# Design review: a minibinder for a DUF86 domain-containing protein

Target, a DUF86 domain-containing protein from the PVC group: MKYNGVIQRKFTLLDKHLLELQKHLKDINFSTFKNDWALRCMAERSLQVMVEIVIDIAERIIAIEDAGPTATSAEALEKLEKLGVIKSALSYGNMIKFRNFIVHQYEEIDPEIVFNIAKNQLDKFRMFRDEIDKIE

Starting minibinder, 86 residues: MNYEFKDVDDLIEHLKSLKEISKEGLSIIIHYMFINDLTNEEVKRILKVYVTRLSDGDKEYVRRAKRLFSYQTGDYSDESFEELRQ

Computed backbone of the complex, before any changes:
Amino acid sequence: MKYNGVIQRKFTLLDKHLLELQKHLKDINFSTFKNDWALRCMAERSLQVMVEIVIDIAERIIAIEDAGPTATSAEALEKLEKLGVIKSALSYGNMIKFRNFIVHQYEEIDPEIVFNIAKNQLDKFRMFRDEIDKIE
Amino acid sequence: MNYEFKDVDDLIEHLKSLKEISKEGLSIIIHYMFINDLTNEEVKRILKVYVTRLSDGDKEYVRRAKRLFSYQTGDYSDESFEELRQ
């Protein structure tokens, strides 16, 4: 694997968050999730950490490849695509949307949005890891 | 809940069939948007159907729809969402 050291330690942390989210939400429906403040806080924080890991890794790879500065997280993913590190930046659009949504909110994130991301979008984080790990 | 729609038109047809759209309609829309990759045009089409059926008493659902619109489109302006309600 071309990308190791700090990047692999960050993937270890990402995998831990993925496992904990799956474990705690396995048989949880939205009604239960909505009414459990601790589950909501855990899911919101874990998703935030996971998205920041992805963006940080993208920026680190761009620096390793000397591919110039980026103004936005979306631009970072587009550069990874141009470098051939990932197949498509569009596959990770919901991560960028989530990051931007957090930045623009000073109220609690809509619990139903959080729940649907945690139930339906976790494979995108695994896909990002797998694409990066395939680079030799 | 089994929210299996063939496409955006199928979802819109179902939304139009609901007698009370506010809570159930938003839940269906959120689920659909987070299992499918939608264009901004598709997001706008869906949310236009939803918000035009909300009444003045549905302030919380208008707020939630605006947040979902901003999330999906990246457009946080009040003007873009209000155009949708026209």

The site ran from Leu90 to Lys124 of the target, covering two helical stretches and the acidic loop between them. The binder faced it mainly with helices 2 and 4 and nearby loops. Residues named below with numbers of 90 or above belong to the target, and the rest to the binder.

All structures and binding changes were computed predictions rather than measurements. Each variant was made from, and compared with, the best design so far, called the incumbent.

## Helix 2 and the adjoining loop

The complex formed by the target and the binder bearing D37Q was predicted to be far looser than with the incumbent. The binder's loop residue Asp37 had only grazed target Asn94 and Lys124, and the variant could not be placed reliably. Losing a negative charge near the lysine may have mattered, but such light contacts did not explain so large a drop.

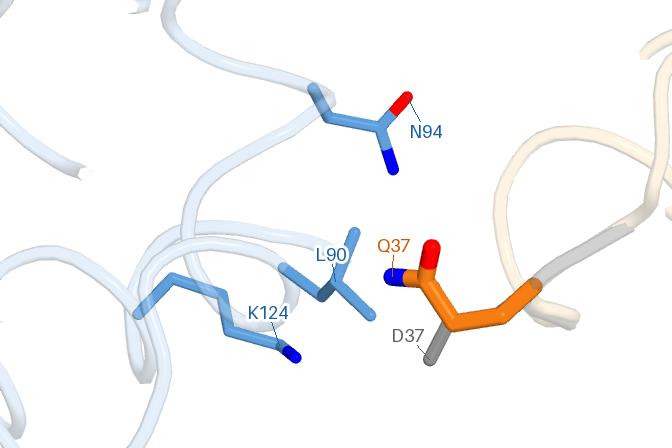
D37Q is overlaid on the earlier pose, with the old side chain gray, the new one orange, and target Leu90, Asn94 and Lys124 blue. The close-ups each come from a single predicted structure, whose polar contacts are dashed; only those that persist from model to model count as bonds in the text.

With H31Y, predicted binding weakened sharply. His31, on binder helix 2, had brushed target Asn116 and Asn120, and again the variant had no dependable pose. The cause remained unclear.

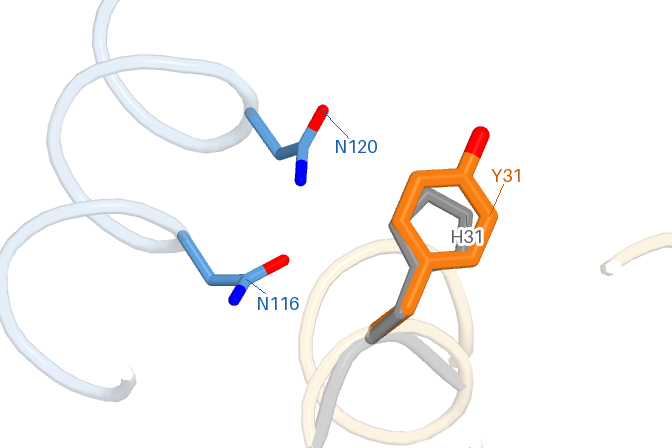
H31Y is overlaid on the earlier pose beside target Asn116 and Asn120.

## Helix 4 and the target's acidic loop

Next came R67Q. Relative to the incumbent, the binder's predicted affinity was greatly raised. Arg67 had packed against target Glu107, forming a salt bridge with it, and hydrogen-bonded to the backbone of Glu108. Gln67 gave up Glu107, kept the Glu108 bond, added one to the backbone of Asp110, and packed against Phe101, Ile109 and Asp110. Binder Tyr71 also gained contact with Ile109. A shorter amide, able to both donate and accept hydrogen bonds, probably matched this loop's backbone better. R67Q was carried forward.

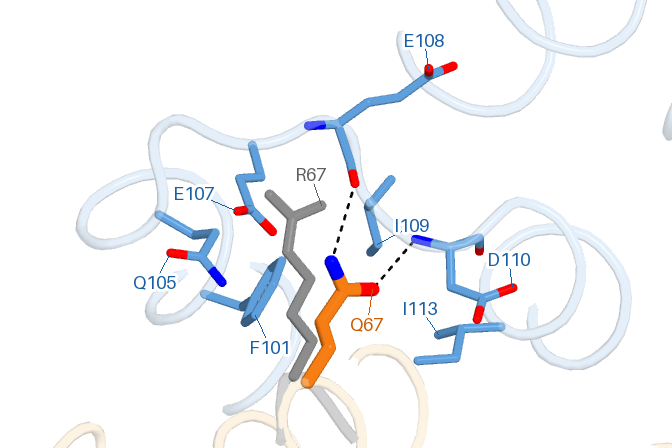
R67Q is shown with target Phe101, Glu107, Glu108, Ile109 and Asp110.

The complex bearing Q67Y was modelled as much looser than the incumbent's. Tyr67 kept the glutamine's contacts and added target Ile113, while the backbone of binder Leu38 gained a hydrogen bond to Lys97. However, binder Tyr71 lost its packing against Ile109 and its bonds to the backbones of Asn94 and Phe98. The bulky ring may have disturbed the fit around it, though the contacts alone did not establish this. Gln67 stayed.

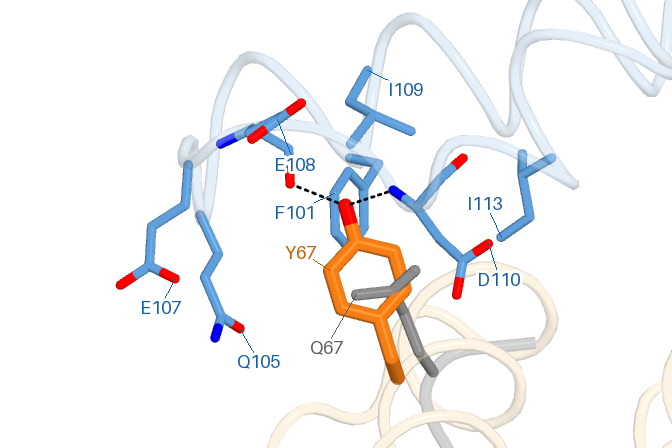
Q67Y is shown with target Phe101, Glu108, Ile109, Asp110 and Ile113.

## Helix 2 and the binder's loops

With F34S, predicted binding improved. Phe34 had lain against target Asn94, Ile113, Asn116 and Ile117. Of these, Ser34 retained only Asn116, but it kept the backbone hydrogen bond to Gln121 and added a hydrogen bond to Asn120. Elsewhere, the backbone of binder Leu38 bonded to Lys97, and Gln67 reached Gln105. A small polar side chain may have seated helix 2 better against the target's amides. Tyr71 lost the same contacts as with Q67Y, so those losses alone were unlikely to explain the earlier drop. F34S was carried forward, making R67Q/F34S the incumbent.

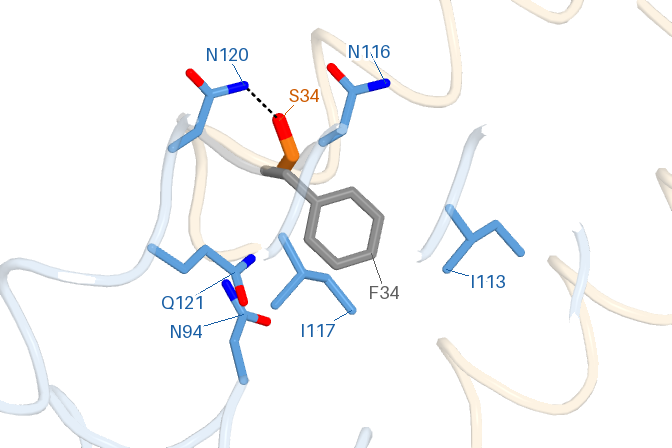
F34S is shown with target Asn94, Ile113, Asn116, Ile117, Asn120 and Gln121.

The next edit was S55D. Computed affinity was neither raised nor lowered appreciably. Neither serine nor aspartate at this binder loop position made lasting contact with the target, so the new charge had no evident partner. Ser55 stayed.

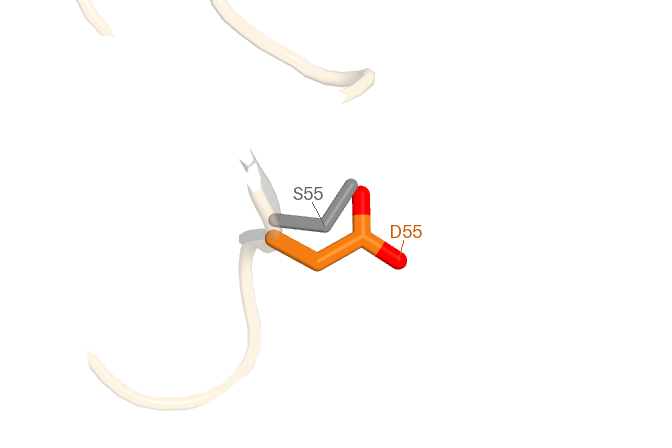
S55D is shown with no target residue near enough to draw.

The complex bearing N36H was predicted to be about as tight as the incumbent's. Binder Asn36 had skimmed target Asn94, and His36 hydrogen-bonded to it through its own backbone. That bond made no use of the histidine ring, and the edit was not kept.

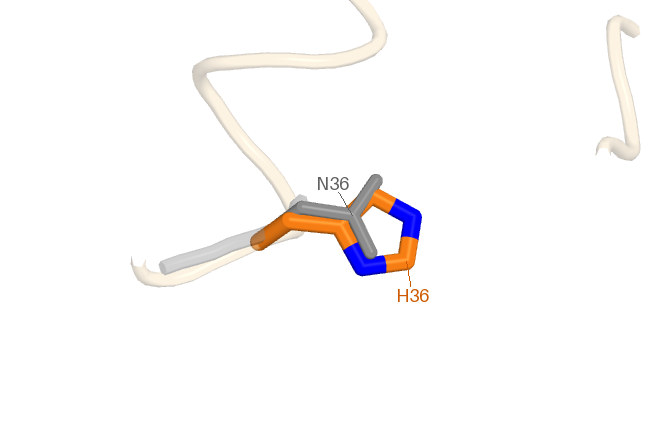
N36H is shown without target residues, none being close enough to draw.

With H31Y, now made on R67Q/F34S, predicted binding held steady. Tyr31 packed against target Asn120, replacing histidine's glancing contacts with Asn116 and Asn120. An edit that had been very costly in the starting design was thus tolerated, though not adopted. The smaller Ser34, a helical turn away, may have left room, or Gln67 may have anchored the pose; no variant separated these possibilities.

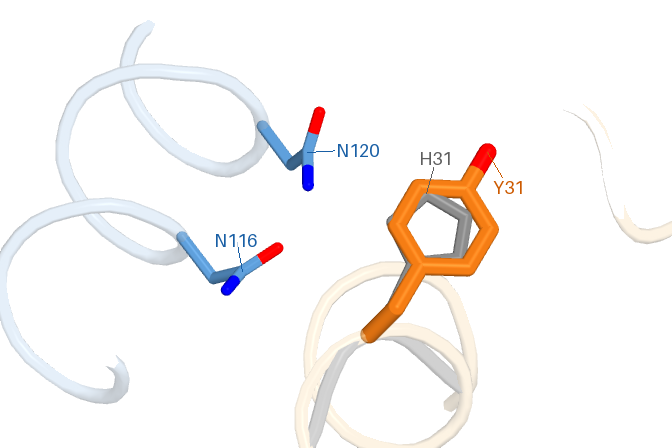
H31Y is shown with target Asn116 and Asn120.

## Helix 4 and the target's acidic side chains

R64N followed. Relative to the incumbent, predicted affinity was lowered. Binder Arg64 had formed salt bridges with target Asp110 and Glu112, whereas Asn64 scarcely reached Asp110. The short, neutral amide probably lacked both the length and the charge to engage these carboxylates. Arg64 stayed.

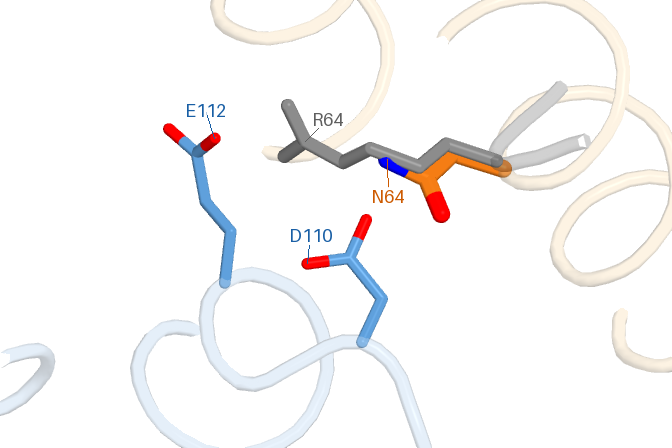
R64N is shown with target Asp110 and Glu112.

## Binder loops and the edge of helix 2

The complex bearing L38Q was expected to differ little from the incumbent's. The backbone hydrogen bond from binder Leu38 to target Lys97 faded to a marginal contact with Gln38, suggesting that this bond contributed little. Leu38 was retained.

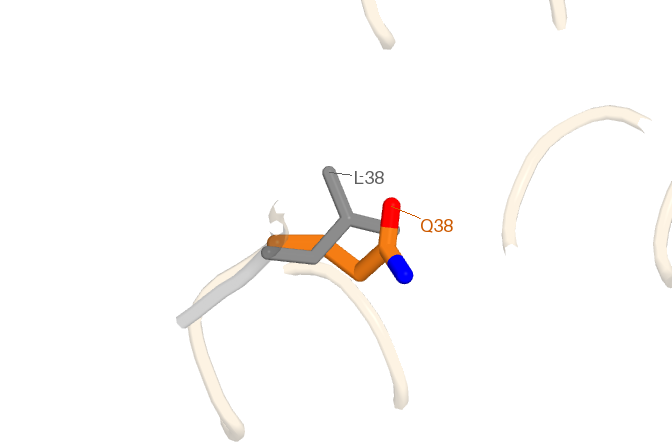
L38Q is shown with no target residue within drawing distance.

With Y76K, modelled binding stayed about level. The binder's loop residue Tyr76 had packed against target Phe101 and His104 and hydrogen-bonded to the backbones of Asn100 and Phe101. Lys76 only brushed the two rings, and Gln67 lost contact with Gln105, while the backbone of Asn36 gained a bond to Asn94. Tyrosine's contacts were apparently dispensable or offset, but the incumbent stood.

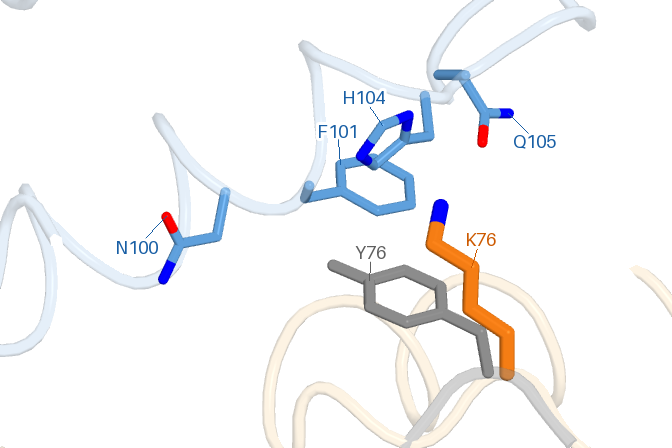
Y76K is shown with target Asn100, Phe101, His104 and Gln105.

Then came H31N. Predicted affinity was essentially unchanged. Asn31 turned histidine's light touch on target Asn116 into a hydrogen bond, and binder Asn2 gained one to Asn120. Such bonds can merely replace bonds to water, which may explain the lack of benefit. His31 stayed.

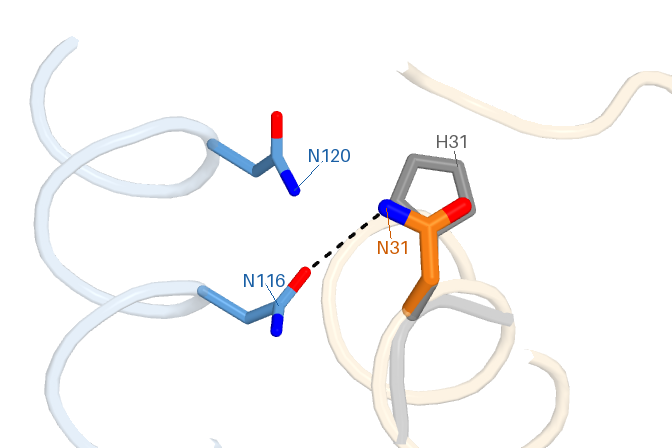
H31N is shown with target Asn116 and Asn120.

The complex bearing K6Y was predicted to be much like the incumbent's in strength. Neither residue at this binder loop position engaged the target consistently. The backbone bond from Asn36 to target Asn94 reappeared, again without advantage, and the edit was dropped.

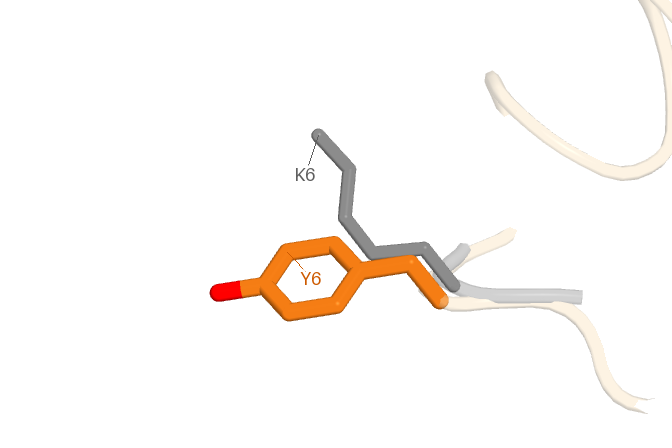
K6Y is shown with no target residue close enough to draw.

## Helix 2 against the target's helices

With S34Q, predicted binding weakened. Serine's contacts with target Asn116, Asn120 and Gln121 gave way to hydrogen bonds from the Gln34 backbone to Asn94 and from its side chain to the backbone of Ile113. Binder Ile30, Ile35 and Leu68 lost packing against Asn116, Asn120 and Ile113, respectively, although Ser70 gained contact with Phe101 and Gln72 bonded to Asn94. Since both glutamine and phenylalanine trailed serine, small size seemed to matter here, beyond polarity alone. Ser34 stayed.

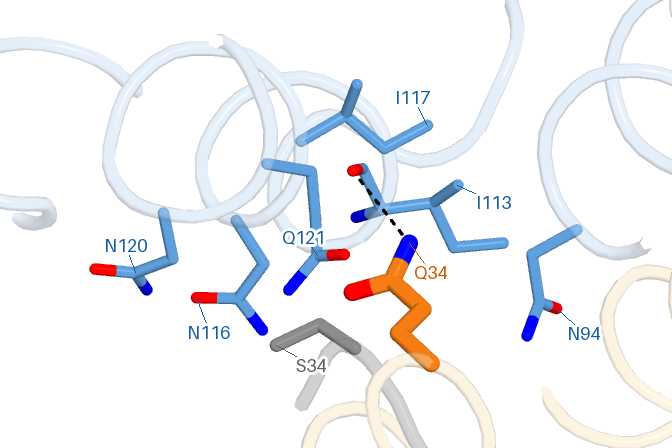
S34Q is shown with target Asn94, Ile113, Asn116, Asn120 and Gln121.

## Around the target's Phe101

The next variant carried Q67L. Its computed affinity was lower than the incumbent's. Leu67 still packed against target Phe101 but lost Gln105, Ile109 and the hydrogen bonds to the backbones of Glu108 and Asp110. Leucine is close to glutamine in size but has no polar group, which suggested that the amide itself mattered. Gln67 was retained.

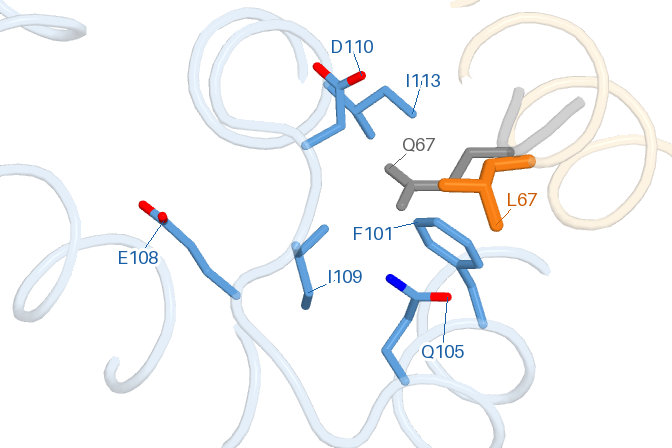
Q67L is shown with target Phe101, Gln105, Glu108, Ile109 and Asp110.

The complex bearing Y76H was modelled as roughly as tight as the incumbent's. His76 kept the packing against target His104 but lost Phe101 and the bonds to the target's backbone, while binder Ser70 picked up contact with Phe101. As with lysine, the position appeared tolerant, and Tyr76 stayed.

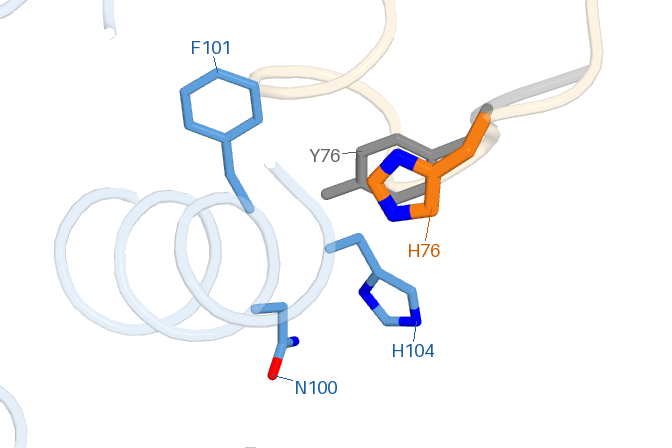
Y76H is shown with target Asn100, Phe101 and His104.

## The whole interface

The best design overall was R67Q/F34S, which had a confidently modelled interface and was predicted to bind far better than the start.

Its sequence: MNYEFKDVDDLIEHLKSLKEISKEGLSIIIHYMSINDLTNEEVKRILKVYVTRLSDGDKEYVRRAKQLFSYQTGDYSDESFEELRQ

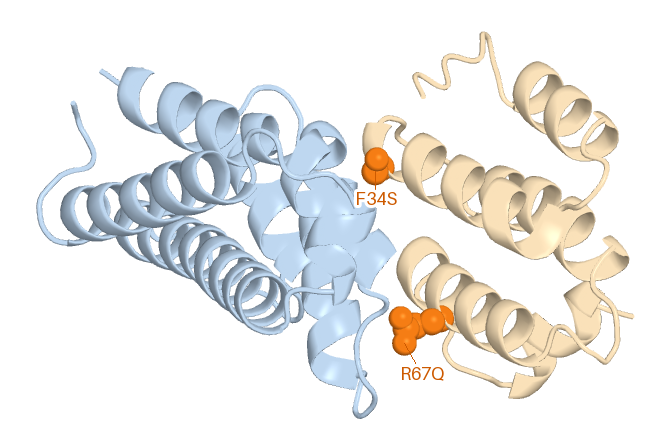
The final complex is shown with the target pale blue, the binder pale orange, and the side chains changed by R67Q/F34S as orange spheres.

The predictions favored a medium-sized, neutral amide at binder position 67, hydrogen-bonded to the backbone of the target's acidic loop; arginine, tyrosine and leucine all fared worse. They preferred a long, positive side chain at 64, facing Asp110 and Glu112, and a small polar one at 34, facing Asn116 and Asn120. Binder Ile30, Leu68 and Tyr71 together covered the target's hydrophobic Phe98, Phe101, Ile113 and Ile117, but were never varied, so their importance was inferred from contacts alone.

The substitutions tried at binder positions 6, 36, 38, 55 and 76 made little predicted difference, and extra contacts did not reliably help. The predictions argued against bulk at 34, an aromatic ring or loss of the amide at 67, a short neutral residue at 64 and, at least in the starting design, glutamine at 37 or tyrosine at 31.